Researcher: A phenylalanine on one of the target's helices marks this site, on a methyltransferase domain protein from Congregibacter litoralis.

The target sequence is: MAGSRIGGSFLDVGCNAGFAVAAAHTLGFSATGIDIDAAAIAEAQKNFPDANFECAGVEEFARGETYDFIYCSEVIEHLPSLEGFLTEVRSLMHKDSLLLLTTPDLGHPSLRWPMRRTPIIEWDSIRPPEHLFYFNKQNLKKILNQHGFSRIKCALNTKPTIRALVQL

The starting design, an 80-residue minibinder with two helices, is: DEEELDEELEEAWEEKDEARDFYERLSERVRRLRRRAPGASEEEREELRRELRRELREAFEEIYQPQKRFLRLLAKRRRQ

Predicted starting complex, target first:
């Protein structure tokens, strides 16, 4: 009971100052955090010297290992390509992996309802959404399905953020 | 049961993100203060830095507990 290691391998993509990685490490996970911001990684290493951090993007980091848990929050801001990112994240998963993904939810009911219902679908007919807009739950599920993620559960929540639990 | 666990996980997920967002906003304020103290003495700037570092460290524990709760629920969810 006390001191047992309950977790598995845990990867935080965009780990920032390292809080999720440090918490996972304390609970017995084999935890690693990556971020492209060298200053954020330096802070994480200073605050949590016993945890593993790398200054790297996911495409540079992926080396054939898979993870039981992948946490991926606020990723859009740092992506050169959504398709490339999803391909690399997929390569980090095995059949029992859990991916936890967050992104702003432009379709959330708390945003002014009439104005929000129109923009994304109509804008998709005019502009590529992956370059200019955040997702709603429907198009996020579609993109994930297209990249081989078959089980997607989006949380019901009070804020305009999509929280998706994703499995192959 | 599984639905109840998922509801708890979703609540913890939101709570940990709110705590993380608070800490990140505070960290950004520290960075802005460093850029906007051109007329302050070095002693005044150093005192400000010490205060903000203290506030960040104190807030860490408030952020850490929600993260731990979330990860415990997540591990439980995977075992199903």
């Amino acid at each position: 009971m006390a001191g047992s290691r309950i977790g598995g391998s845990f990867l935080d993509v965009g780990c920032n100052a390292g809080f999720a990685v440090a918490a996972a490490h304390t609970l017995g996970f084999s935890a690693t955090g990556i971020d492209i911001d060298a200053a954020a990684i330096a802070e994480a290493q200073k605050n949590f010297p016993d945890a593993n951090f790398e200054c790297a993007g996911v495409e540079e980091f992926a080396r054939g290992e898979t993870y039981d848990f992948i946490y991926c929050s606020e990723v859009i801001e740092h992506l050169p390509s959504l398709e490339g990112f999803l391909t690399e994240v997929r390569s980090l998963m095995h059949k029992d992996s859990l991916l936890l993904l967050t992104t702003p939810d432009l379709g959330h009911p708390s945003l002014r309802w009439p104005m929000r219902r129109t923009p994304i679908i109509e804008w998709d007919s005019i502009r590529p959404p992956e370059h200019l807009f955040y997702f709603n739950k429907q198009n996020l599920k579609k993109i994930l399905n297209q990249h081989g993620f078959s089980r997607i559960k989006c949380a019901l929540n009070t804020k305009p953020t999509i929280r998706a639990l994703v499995q192959l | 049961d599984e639905e109840e666990l998922d509801e708890e996980l979703e609540e913890a997920w939101e709570e940990k993100d709110e705590a993380r967002d608070f800490y990140e906003r505070l960290s950004e304020r520290v960075r802005r203060l460093r850029r906007r103290a051109p007329g302050a003495s070095e002693e005044e700037r150093e005192e400000l830095r010490r205060e903000l570092r203290r506030e960040l460290r104190e807030a860490f524990e408030e952020i850490y507990q929600p993260q731990k709760r979330f990860l415990r629920l997540l591990a439980k969810r995977r075992r199903q």

Modeller: The structures and binding effects are all predictions, and none of these binders has been made or tested. Each variant is compared with the parent sequence, the best design up to that point.

Researcher: How does predicted affinity change with R79M?

Modeller: It holds steady, and the mutation is not kept. Binder Arg79, at the end of helix 2, only grazes target Ile6, and methionine finds no lasting contact. Neither seems to contribute much.

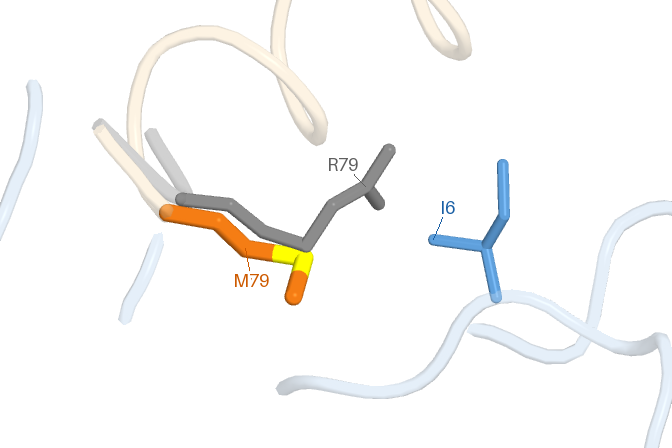
R79M near target Ile6, with the old side chain gray, the new one orange and target residues blue. Throughout, dashed lines are the polar contacts of just the one model drawn; the text goes by what most predictions agree on, which may be fewer bonds.

Researcher: Would L71A leave binding unaffected?

Modeller: No, predicted binding drops sharply, so leucine stays. Binder Leu71, on helix 2, nestles among target Phe10, Ala23, Ala24, Leu27 and Phe29. With alanine, the binder cannot be placed reliably. A lone methyl group probably leaves this hydrophobic pocket underfilled.

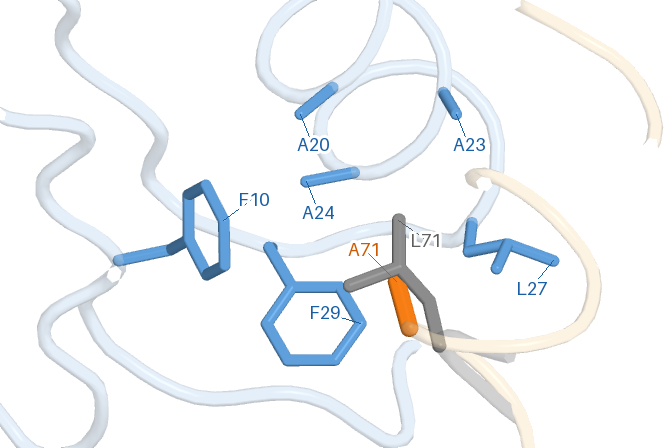
L71A laid onto the parent's pose, with target Phe10, Ala23, Ala24, Leu27 and Phe29.

Researcher: Does L74Y reduce affinity?

Modeller: Yes, predicted affinity falls greatly, and the variant is dropped. Binder Leu74, a turn further along, rests against target Phe69 and Leu100, whereas tyrosine gives no dependable binding arrangement. Its larger ring and polar hydroxyl may not fit that nonpolar space.

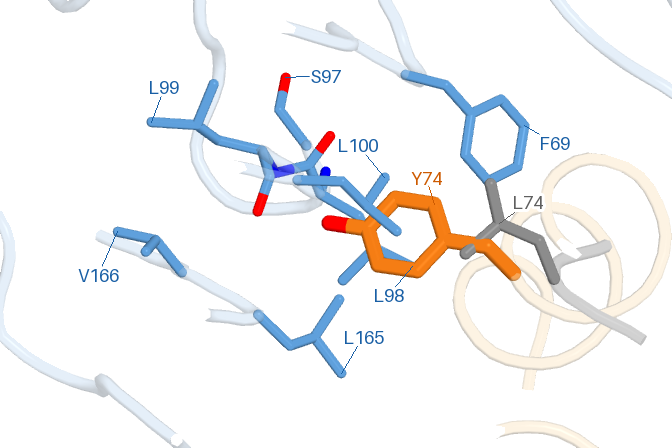
L74Y laid onto the parent's pose, with target Phe69, Leu98, Leu100 and Leu165.

Researcher: Describe the effect of D17H.

Modeller: Predicted affinity falls, so aspartate stays. On helix 1, binder Asp17 hydrogen-bonds to target Tyr71 and forms a salt bridge with target Arg163. The histidine variant's placement is uncertain, but a mostly neutral ring is presumably a poorer partner for arginine than a carboxylate.

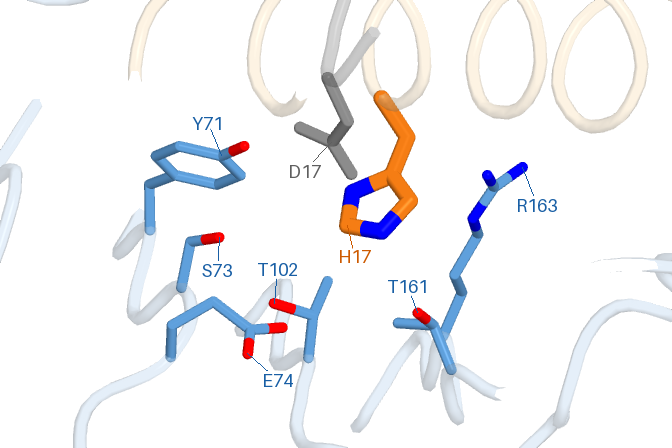
D17H with target Tyr71, Ser73 and Arg163.

Researcher: Is binding unaffected by W13Y and D17E together?

Modeller: Yes, essentially, in the prediction, and neither is kept. Binder Trp13 lies against target Leu100, Thr102, Arg163 and Ala164. Tyrosine trades Ala164 for target Tyr71 and hydrogen-bonds to target Ser73. Binder Glu17 merely brushes Tyr71 and loses the Arg163 bridge, which binder Glu10 picks up. Binder Glu14 likewise replaces Glu18 at target Lys159. These exchanges may offset one another.

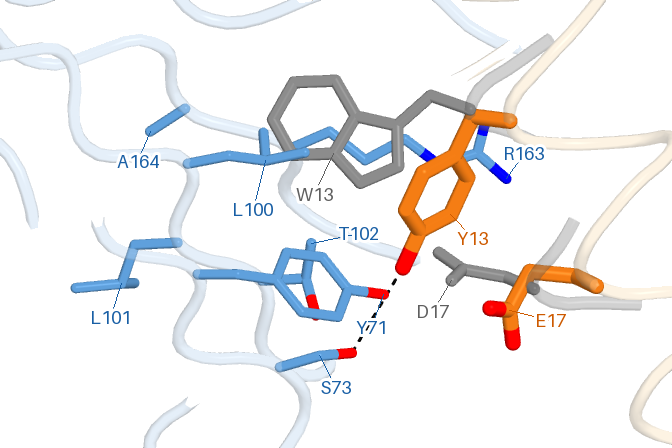
W13Y and D17E with target Tyr71, Ser73, Leu100, Thr102 and Arg163.

Researcher: Does pairing E7R with F60I lower affinity?

Modeller: No, predicted affinity seems steady, and the parent sequence stands. Binder position 7 has no stable target contact with either side chain. On helix 2, Phe60 touches target Phe19 and Phe48, while isoleucine reaches only Phe19. Binder Tyr64 gains contact with target Ala22, possibly compensating.

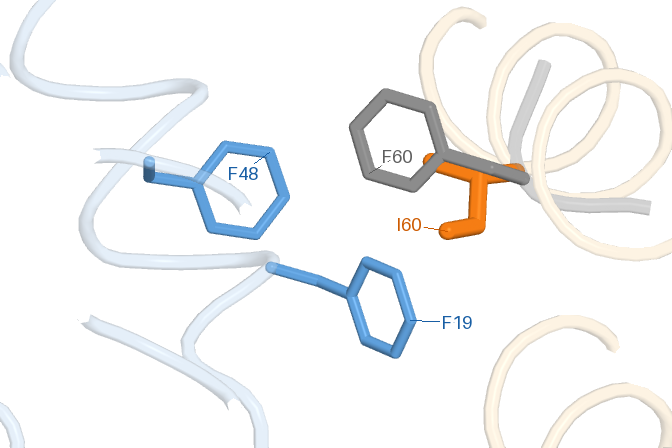
F60I with target Phe19 and Phe48.

Researcher: What happens to predicted affinity with Y23Q?

Modeller: It stays about level, and the mutation is not adopted. Glutamine on helix 1 leans on target Phe19 as tyrosine does, suggesting the ring is dispensable. Binder Lys16 and Asp17 lose hydrogen bonds to target Tyr71, while binder Glu3 takes over from Asp6 in bridging to target Lys153.

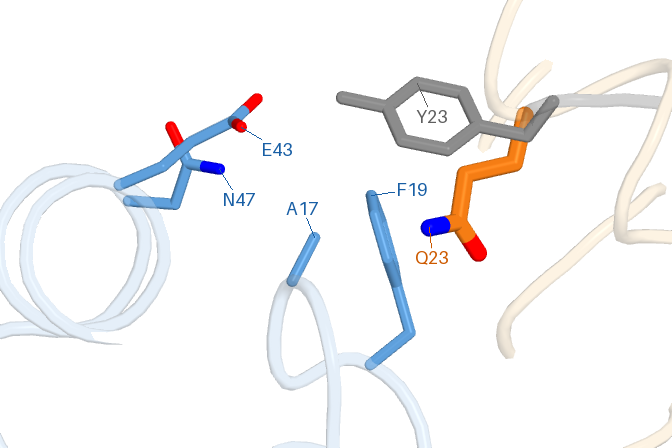
Y23Q with target Ala17, Phe19, Glu43 and Asn47.

Researcher: Is it true that I63Y leaves binding unchanged?

Modeller: No, predicted binding rises, and this becomes the parent sequence. Binder Ile63, on helix 2, touches target Phe19, yet the tyrosine has no consistent partner in this model. The contacts do not explain the gain.

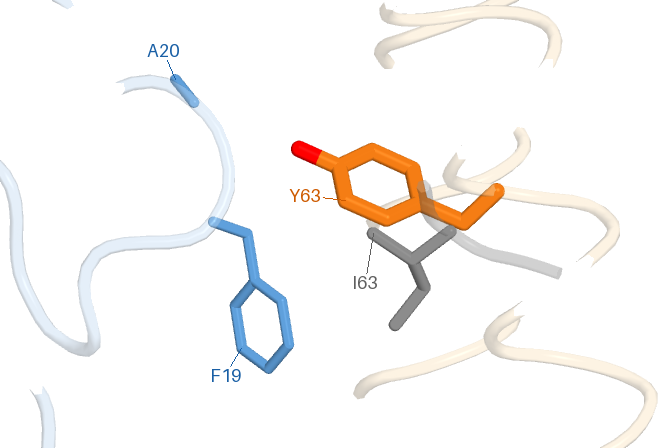
I63Y with target Phe19 and Ala20.

Researcher: Does W13Y alone weaken binding?

Modeller: Yes, predicted binding weakens greatly, so tryptophan stays. Its broad ring system spans target Leu100, Thr102, Arg163 and Ala164, while the tyrosine variant has no trustworthy placement. The smaller ring is tolerated alongside D17E in the earlier parent, so it may depend on support from the surrounding sequence.

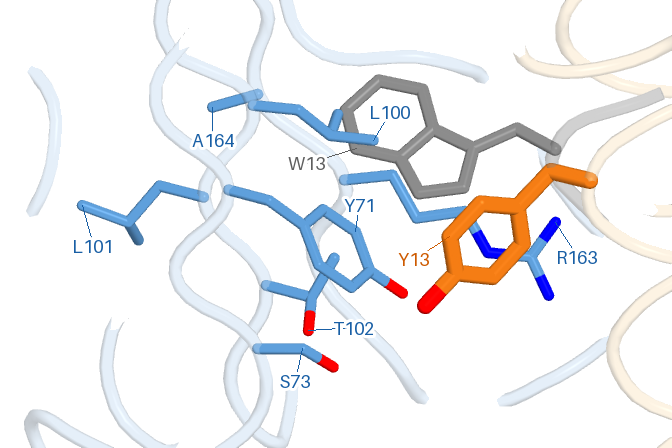
W13Y with target Tyr71, Leu100, Thr102, Arg163 and Ala164.

Researcher: Describe the change with Y23A.

Modeller: Predicted affinity rises, and the mutation is carried forward. Alanine still touches target Phe19, but the binder shifts. Its Glu10 gains a hydrogen bond to the backbone of target Leu156, its Glu24 gains one to target Asn16, and its Trp13 reaches target Leu165. Binder Glu14 and Leu71 let go of target Thr158 and Ala23, respectively. A side chain smaller than tyrosine or glutamine may let helix 1 settle better.

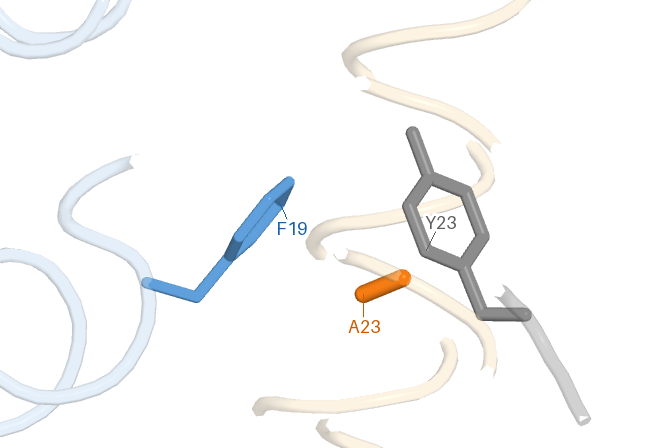
Y23A with target Phe19.

Researcher: Would binding be the same with K68V?

Modeller: Yes, predicted binding is essentially unaffected, and lysine stays. Both side chains meet target Leu27 from helix 2, suggesting that this contact needs hydrocarbon more than charge. Binder Ser27 and Tyr64 lose contact with target Phe19 and Leu27, respectively, at no evident cost.

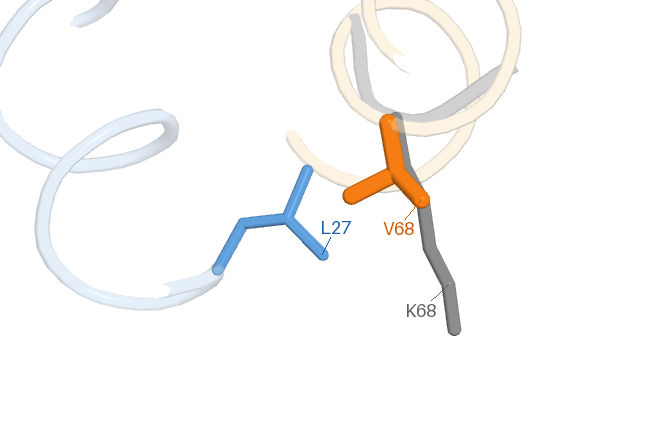
K68V with target Leu27.

Researcher: Does R53E reduce affinity?

Modeller: No, predicted affinity increases, giving a new parent sequence. Neither side chain at this helix 2 position holds onto the target, and binder Arg72 loses contact with target Ile6. Reversing the charge could alter longer-range electrostatics, but the contacts offer no explanation.

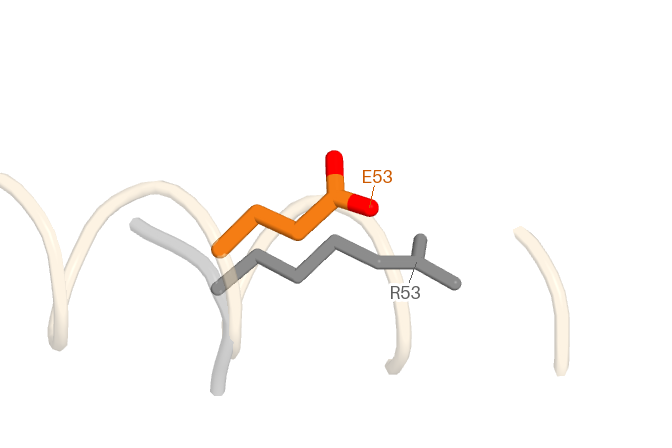
R53E, with no target residue close enough to draw.

Researcher: What does F60I alone do to predicted affinity?

Modeller: It falls steeply, and phenylalanine stays. In this parent, binder Phe60 covers target Ala22 and Ala23 as well as Phe19 and Phe48. Isoleucine retains only Phe19. Hydrogen bonds to target Tyr71 return, but the one to target Asn16 goes. The ring's wider role here may explain why its loss costs more than it does alongside E7R in the starting design.

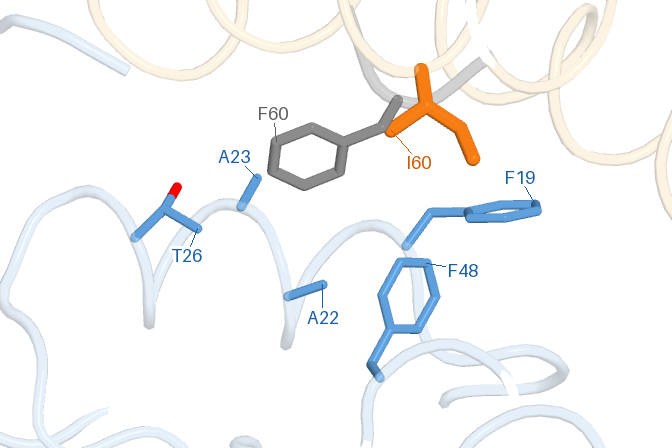
F60I with target Phe19, Ala22, Ala23 and Phe48.

Researcher: Would S27N with R77Y leave binding unaffected?

Modeller: No, predicted binding rises, and both are kept. On helix 1, Asn27 preserves serine's contact with target Phe19 and adds a hydrogen bond to target Glu43, whose salt bridge passes from binder Arg34 to Arg31. On helix 2, Arg77 has no steady partner, whereas Tyr77 lies against target Leu98 and Leu165 and hydrogen-bonds to target Lys153. Either mutation, or both, could account for the gain.

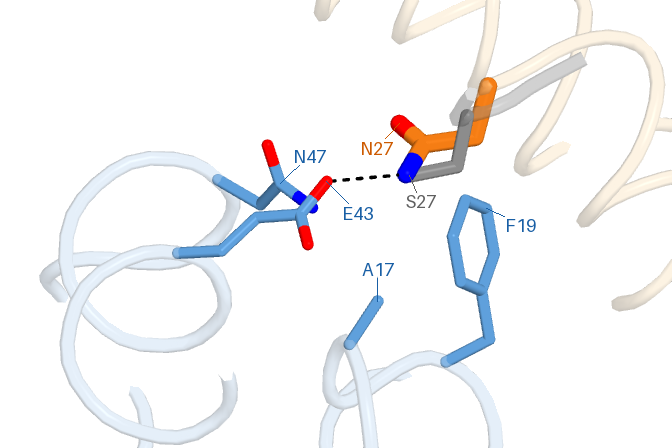
S27N with target Ala17, Phe19, Glu43 and Asn47.

Researcher: Do F60I and Y64H together lower affinity?

Modeller: Yes, predicted affinity decreases greatly, and neither is kept. Binder Ile60 again holds only target Phe19. A turn along, Tyr64 covers target Ala23, Thr26 and Leu27, but histidine reaches only Ala23. Both lose packing, so this pair cannot show which matters more.

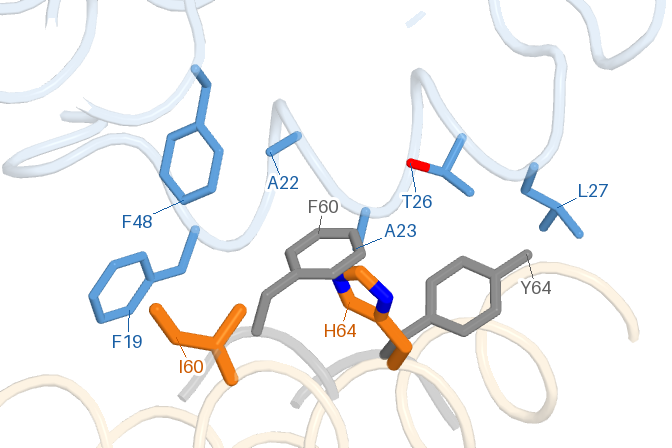
F60I and Y64H with target Phe19, Ala23, Thr26, Leu27 and Phe48.

Researcher: Describe the effect of Y64H by itself.

Modeller: Predicted affinity falls sharply, so tyrosine stays. Histidine again gives up target Thr26 and Leu27, and is probably too small and polar to cover that helix face. Binder Arg34 also comes close to target Lys46, a potentially repulsive pairing.

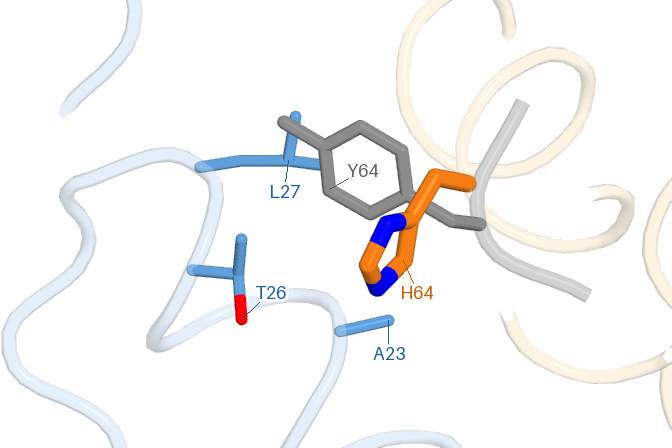
Y64H with target Ala23, Thr26 and Leu27.

Researcher: Is binding unaffected by F60I alone in the current parent sequence?

Modeller: No, predicted binding drops heavily, and the parent stands. Isoleucine loses target Ala22, Ala23 and Phe48, and binder Arg34 loses its hydrogen bond to target Asn47. A short, branched side chain apparently cannot match the ring's reach. Each half of the F60I and Y64H pair is therefore costly by itself.

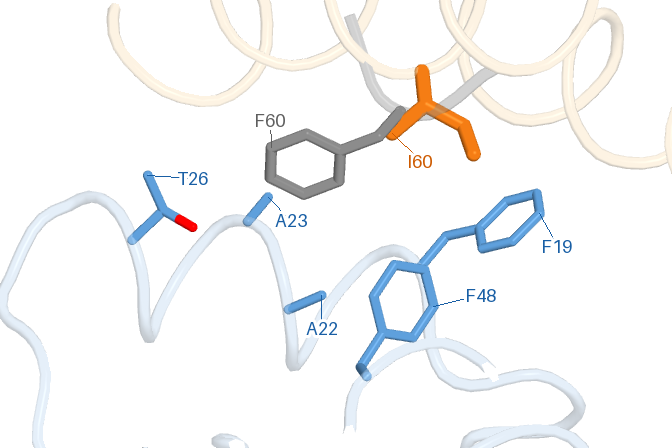
F60I with target Phe19, Ala22, Ala23, Thr26 and Phe48.

Researcher: Which design is best overall?

Modeller: The one carrying Y23A, S27N, R53E, I63Y and R77Y. It is predicted to bind far better than the start, with a confidently modelled interface.

Its sequence is: DEEELDEELEEAWEEKDEARDFAERLNERVRRLRRRAPGASEEEREELRRELERELREAFEEYYQPQKRFLRLLAKYRRQ

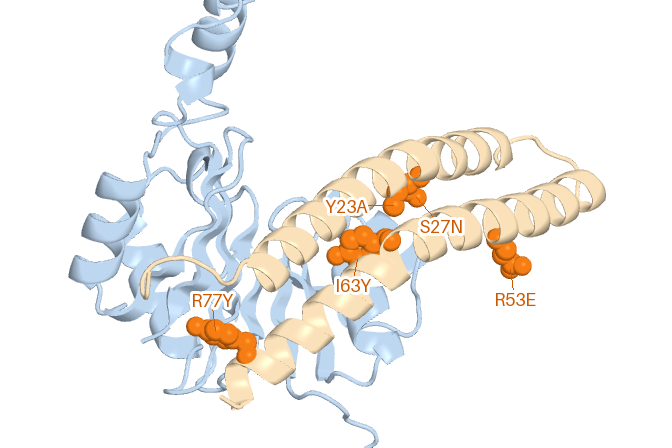
The final complex, with the target pale blue, the binder pale orange and side chains that differ from the start as orange spheres.

Researcher: What does this target want from a binder?

Modeller: The predictions favor broad hydrophobic coverage from helix 2. Aromatic Phe60 and Tyr64 cover the target helix running from Phe19 to Leu27, joined by binder Tyr63 in the final model. Binder Leu71 fills the pocket by target Phe10 and Phe29, and binder Leu74 fits against target Phe69 and Leu100. On helix 1, they favor the large ring of Trp13, an acidic residue at 17 facing target Arg163, and a small residue at 23 beside target Phe19. At the edges, binder Asn27 and Tyr77, favored as a pair, combine packing with hydrogen bonds. Binder Glu53 is preferred without a clear structural reason.

The predictions argue against shrinking Leu71, putting tyrosine at 74, or replacing Asp17 with histidine. They also disfavor smaller substitutes for Trp13, Phe60 and Tyr64, and show that a substitution tolerated in one sequence can be costly in another.